Q: How does a binder grip a site made mostly of strands, where small polar side chains and acidic groups leave little hydrophobic surface to bury? The target is a bacterial peptidase C-terminal archaeal/bacterial domain-containing protein, and the binder is a nanobody.

Target: MAISSPDGDVTMGMERVDTGKDLISPSSGYTDWVGTIPVTGAYQLIISTNNPDTYYFLMLEIPANIFFETGATSETISGYVEVFQDFHPDVITRVRYMAYAREDQTMEISLGSPNLDSLAIGVIGQSDGKEYINYEVKSNHFEMDLPSTQGYFIDIYSVGGVSTDFSLQVEIE

Starting nanobody: EVQLVESGGGLVQAGESLRLSCAASGSRTNFLESGWYRQPPGKQREGVAAIIGDTIITYAESVKGRFAISKANAKNTVYLQMNSLRPEDTAVYYCKVQHLSREYWGQGTQVTVSS

This is the structural model for those sequences.
Amino acid sequence: MAISSPDGDVTMGMERVDTGKDLISPSSGYTDWVGTIPVTGAYQLIISTNNPDTYYFLMLEIPANIFFETGATSETISGYVEVFQDFHPDVITRVRYMAYAREDQTMEISLGSPNLDSLAIGVIGQSDGKEYINYEVKSNHFEMDLPSTQGYFIDIYSVGGVSTDFSLQVEIE
Amino acid sequence: EVQLVESGGGLVQAGESLRLSCAASGSRTNFLESGWYRQPPGKQREGVAAIIGDTIITYAESVKGRFAISKANAKNTVYLQMNSLRPEDTAVYYCKVQHLSREYWGQGTQVTVSS
């Protein structure tokens, strides 16, 4: 979850509606947050500013789990990455997926797109926080024997400043 | 392993239509990309149309509005509907599919358009 504004003076908070308990303190001045919702329930977002004539852009993302059909080792997924250059010139936008995989399995990822050269793959271990590949490599293919049993974030970045459709194919064996 | 069989080529008059089919054999039905390429006489192979995933469709500029690519996942088959054919569409037409980083090509089917 991220928020931007022309002067960077719009911030966000999040609290649980039934208890008022904060996941993100409104007073902390955060403009981004990544985390897990600990309890099923209703949550409200709090947008704060001291600038009465400003505007903001809010991005809320829930990672999509990649599920394999029974007996399948690969899945192909349609996605779309949107670039909001006017509001986030310094932020590389992405779409985040999650796949569970075990130590010693091989993960292979390929992208298809009319704008493939503008896309890059990131892979990050959820439990270990390690970047196995990041967007600066600008790769549209990834293959690795995985060192740990964990959830893996699979990120599709727009590194060329282009909003585009893509197809993501993932194989775990 | 994937094997591709093209069909539907032939000799037609300018302005007529043809429908090419490409049936894929093997265990894979969920390709990253499926598409059609052509090689005109004495020229290099060029892209014609592609489906990326299930929904992203691209066409060469020279065929936009005349050709339509589609696929039937249940039949593991990719189609190219070619309307308003012109003599410059004369070529060997190849289908291609991609799984991960691996590409598979058919042997080609001849399309000849007479004036």

A: It has to combine close fit with well-placed polar groups. The starting nanobody uses all three CDR loops, and its residues are numbered sequentially, not by an antibody scheme. Structures and outcomes here are computed rather than measured, with each effect drawn from comparing predicted interfaces. Each design is built on the incumbent, the best so far, and judged against it.

Q: What does N30Q+L100A do?

A: It is predicted to weaken binding greatly. Asn30 in CDR1 hydrogen-bonds to target Thr76 and Gln169, while Leu100 in CDR3 rests against target Glu108, Gln169 and Glu171. A longer amide may misplace a bond, and alanine offers less packing surface, but the variant has no reliable pose and neither substitution can be blamed alone.

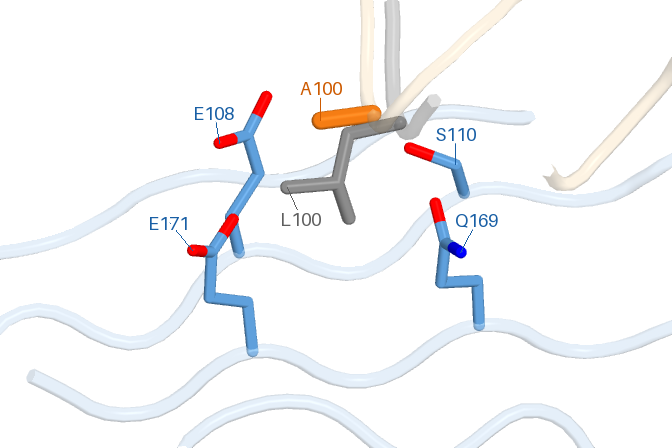
L100A beside target Glu108, Ser110, Gln169 and Glu171, with the old side chain gray, the new one orange and target residues blue. These views use one predicted model apiece and draw its polar contacts as dashes; the description keeps to bonds found in a majority of the models.

Q: And R28K+G53H?

A: This design is predicted to bind more weakly. Arg28 in CDR1 forms a salt bridge with target Glu171, and Gly53 in CDR2 grazes target Ser167. Lysine keeps the charge, while histidine adds bulk where there may be little room. The variant's placement is uncertain, so the cause stays open.

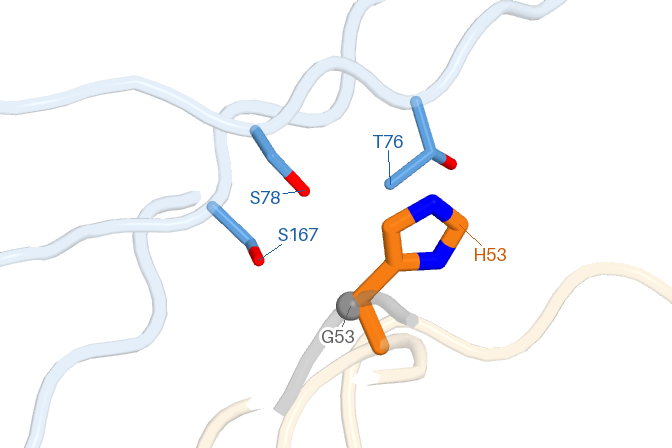
G53H near target Thr76, Ser78 and Ser167.

Q: What about S101E in CDR3?

A: It is predicted to strengthen binding, and the design becomes the incumbent. Ser101 only brushes target Glu108, Ser110 and His141, whereas glutamate hydrogen-bonds to Ser110 and lies against His141. Its longer reach seems to outweigh the cost of bringing another negative charge to an acidic surface.

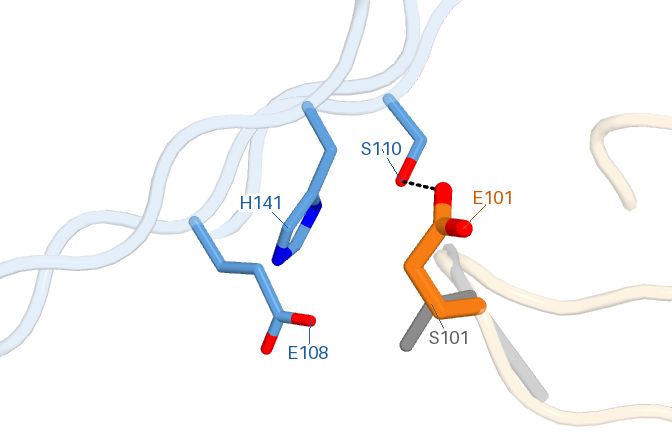
S101E with target Glu108, Ser110 and His141.

Q: How does F31N fare?

A: Predicted binding is sharply diminished, with no dependable pose. Phe31 makes only marginal contact with target Thr76 and Gln169, so the contacts do not explain the loss. Its ring may help hold CDR1 in shape.

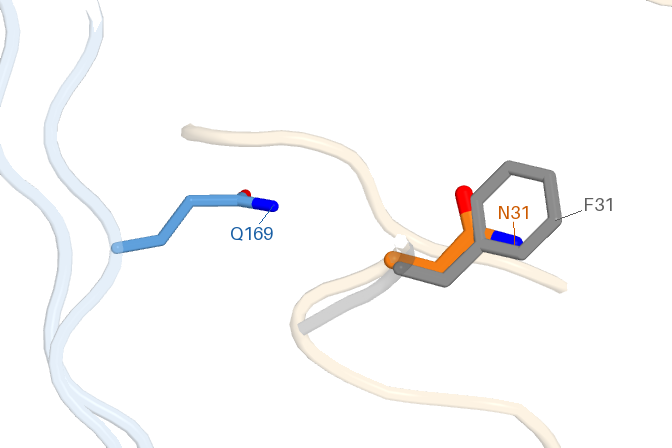
F31N near target Gln169.

Q: What happens with I52P?

A: The nanobody is predicted to bind far more weakly. Ile52 in CDR2 covers target Gly112 and Ser113, small residues that allow close approach. Proline has less reach and constrains the backbone, which may be why the variant cannot be placed reliably.

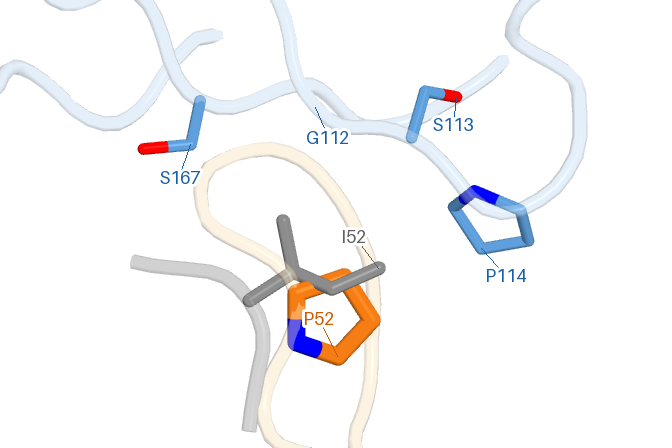
I52P laid onto the earlier design's pose, with target Gly112, Ser113, Pro114 and Ser167.

Q: And L32Y+I52M?

A: The pair is predicted to weaken binding severely. Leu32 in CDR1 nestles against target Ser110, Leu111, Ser167 and Gln169, next to the patch under binder Ile52. A bulky phenol and a flexible methionine may fit these surfaces poorly, though no trustworthy pose emerges to show how.

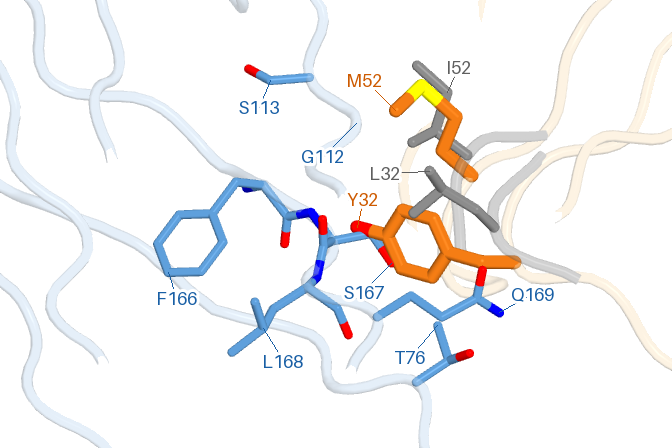
L32Y+I52M laid onto the earlier design's pose, near target Gly112, Ser113, Ser167 and Gln169.

Q: What does L100V do?

A: It is predicted to diminish binding. Valine lies against target His141 instead of leucine's partners, Glu108, Gln169 and Glu171. Binder Asn30 loses its backbone hydrogen bonds, and binder His99 its bond to Glu171. New links form from binder Arg28, Ile52 and Thr55 to target Glu108, Ser167 and Ser78, respectively. Removing one carbon apparently shifts the whole interface into a less favorable arrangement.

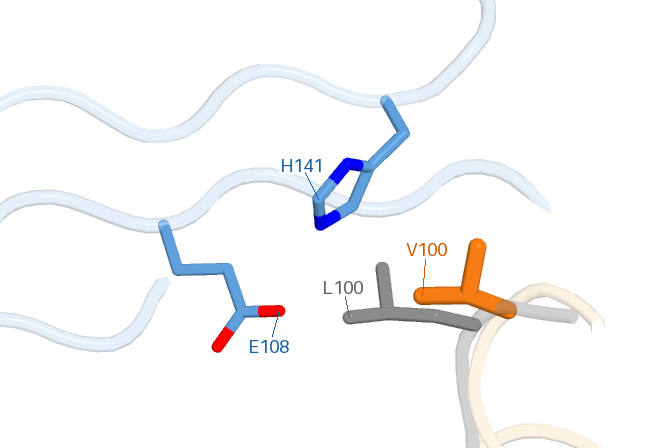
L100V with target Glu108 and His141, the old binder laid onto the new pose.

Q: How about G53N+I56F in CDR2?

A: Much weaker binding is predicted, and the pose is unresolved. Gly53 skims target Thr76 and Ser167, while Ile56 sits against target Pro114, Asp165 and Phe166. Both substitutions add bulk, so either could crowd the loop against the target.

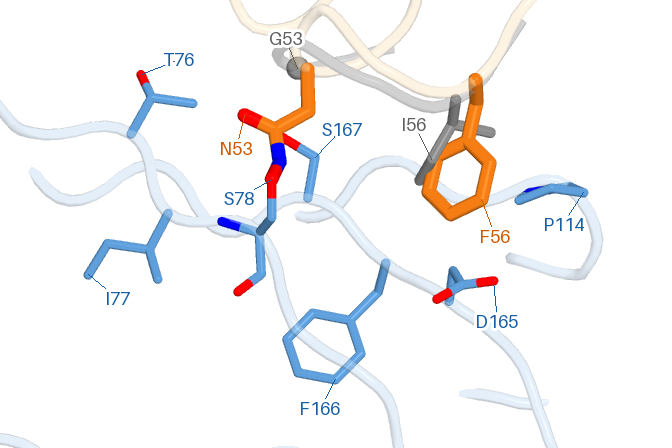
G53N+I56F near target Thr76, Pro114, Asp165, Phe166 and Ser167.

Q: And F31V+L32I?

A: This design is predicted to bind far more weakly, without a clear pose. Both positions stay hydrophobic, but the Phe31 ring is gone, and isoleucine branches closer to the backbone where Leu32 meets the target strands. Shape probably matters at one or both positions.

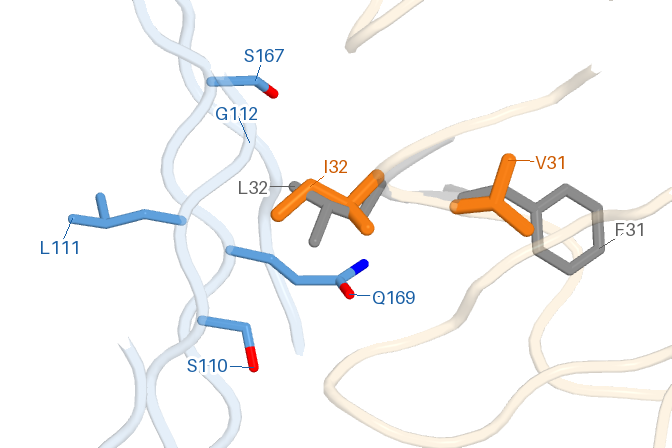
F31V+L32I with target Ser110, Leu111, Gly112, Ser167 and Gln169.

Q: What comes of R28T+I52H?

A: It is predicted to weaken binding. His52 keeps isoleucine's contacts, reaches target Pro114 and gains a backbone hydrogen bond to target Ser167. Binder Leu32 and Thr58 also gain packing. However, target Glu171 loses both its salt bridge with Arg28 and its hydrogen bond with binder His99, which plausibly outweighs those gains.

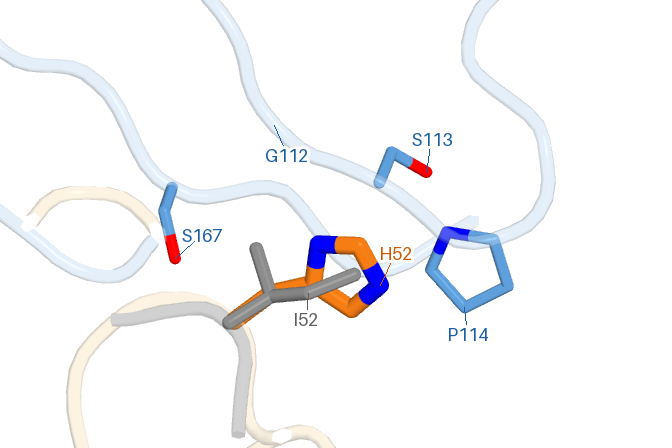
I52H with target Gly112, Ser113, Pro114 and Ser167.

Q: And R28N+I52T?

A: These substitutions are predicted to diminish binding greatly. Asparagine lacks the charge that pairs with target Glu171, and threonine offers less hydrophobic cover for target Gly112 and Ser113. Either could contribute, but the modelled complex is too uncertain to tell.

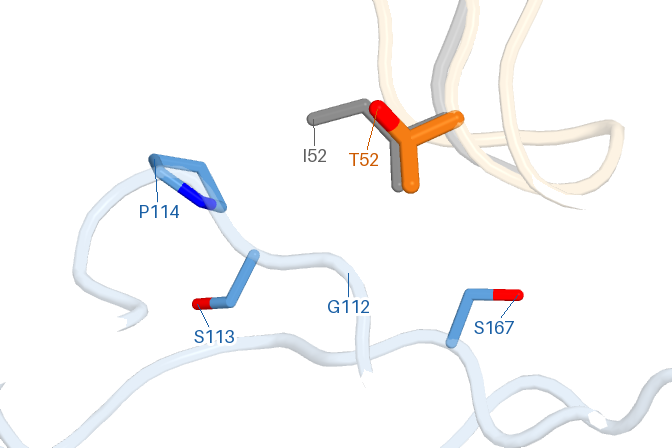
I52T near target Gly112, Ser113, Pro114 and Ser167.

Q: What does R28K+H99R do?

A: It is predicted to boost binding, and both substitutions join S101E in the incumbent. Lys28 forms salt bridges with target Glu171 and Glu173, where arginine reaches only Glu171. In CDR3, Arg99 replaces histidine's hydrogen bond to Glu171 with a salt bridge and also bonds to target Ser74. Binder Asn30 gains a hydrogen bond to Ser74 while losing its backbone bond to target Thr76, and binder Arg102 pairs with target Glu108. Better charge matching is the likely reason, though neither substitution earns the credit alone.

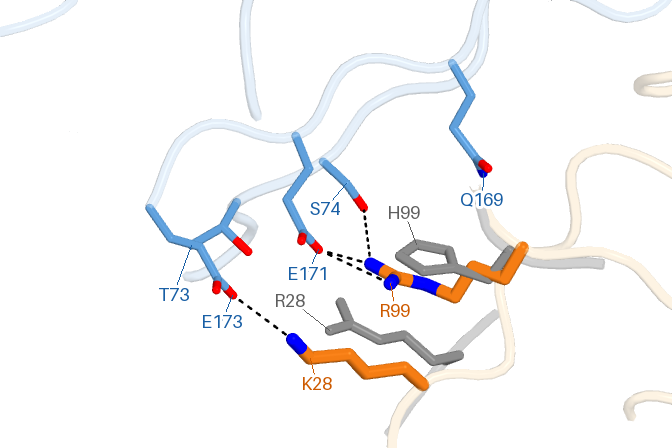
R28K+H99R with target Thr73, Ser74, Gln169, Glu171 and Glu173.

Q: How does K28T fare?

A: The design is predicted to bind more weakly. Threonine makes no lasting target contact, and a hydrogen bond gained between binder Asn30 and target Thr76 apparently cannot replace lysine's salt bridges. This lone substitution suggests that the position needs a long, positive side chain.

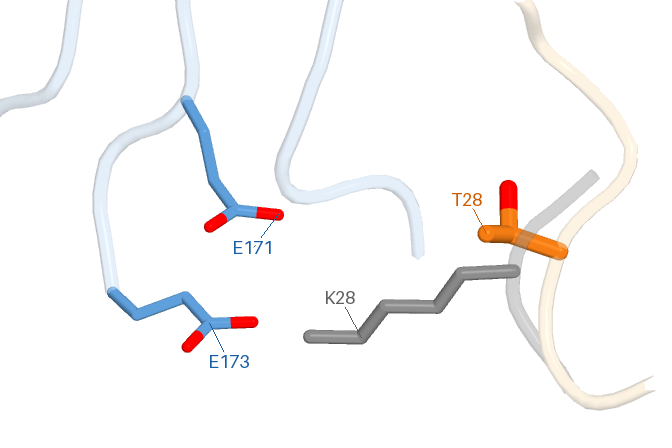
K28T beside target Glu171 and Glu173.

Q: What about Q98R in CDR3?

A: Tighter binding is predicted, so Arg98 is carried forward. Gln98 has no consistent partner on the target, whereas arginine hydrogen-bonds to the backbone of target Leu111. No salt bridge appears, so the benefit may come from placing a donor within reach of the strand.

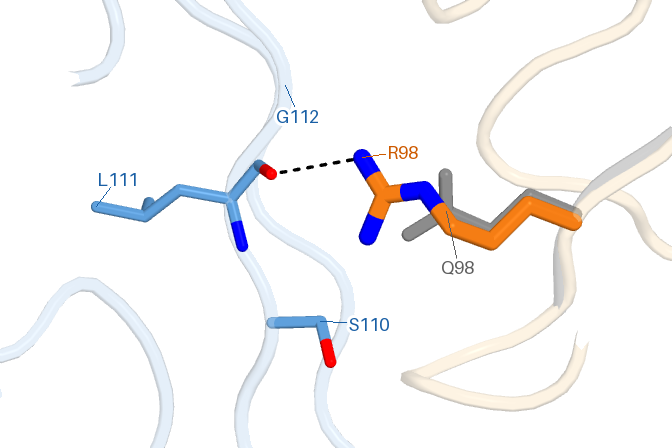
Q98R with target Ser110, Leu111 and Gly112.

Q: And L32F+G53I?

A: That is predicted to weaken binding drastically, leaving no convincing pose. A ring replaces Leu32 against the target strands, and a branched side chain replaces Gly53 near target Ser167. Crowding at either position is plausible.

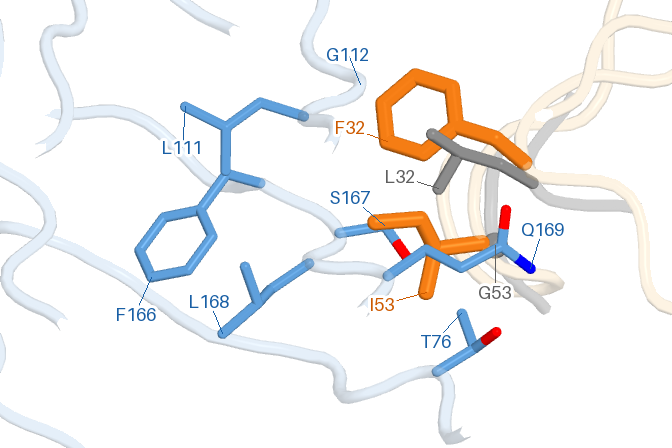
L32F+G53I laid onto the earlier design's pose, near target Thr76, Leu111, Gly112, Ser167 and Gln169.

Q: Which design is best overall?

A: The one carrying R28K+Q98R+H99R+S101E, which is predicted to bind far more tightly than the start, with a confidently modelled interface.

Final nanobody: EVQLVESGGGLVQAGESLRLSCAASGSKTNFLESGWYRQPPGKQREGVAAIIGDTIITYAESVKGRFAISKANAKNTVYLQMNSLRPEDTAVYYCKVRRLEREYWGQGTQVTVSS

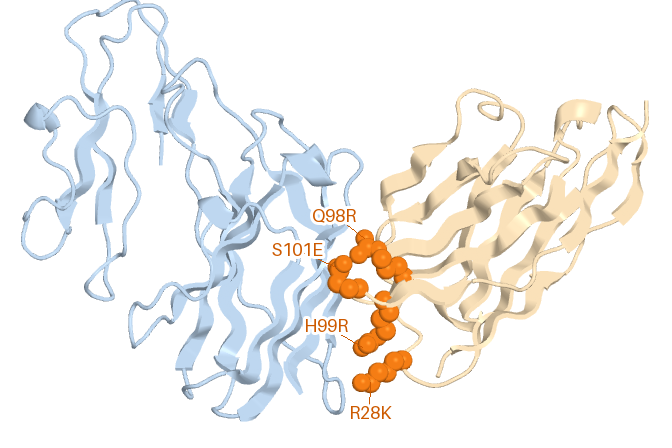
The final complex, with the target pale blue, the binder pale orange and side chains that differ from the start as orange spheres.

Q: What does this target want from a binder?

A: The predictions favor long, positive side chains facing its glutamates: binder Lys28 and Arg99 at the Glu171 and Glu173 patch, and binder Arg102 at Glu108. They also favor polar reach in CDR3, with Arg98 bonding to the target backbone and Glu101 to target Ser110.

The nanobody's aliphatic Leu32, Ile52, Ile56 and Leu100 supply the packing, and its Asn30 adds hydrogen bonds. The predictions argue against removing the charge at 28, shortening Leu100, putting proline at 52 or giving up the Phe31 ring. Extra bulk at 32, 53 or 56 also looks unfavorable, though that evidence comes only from paired substitutions.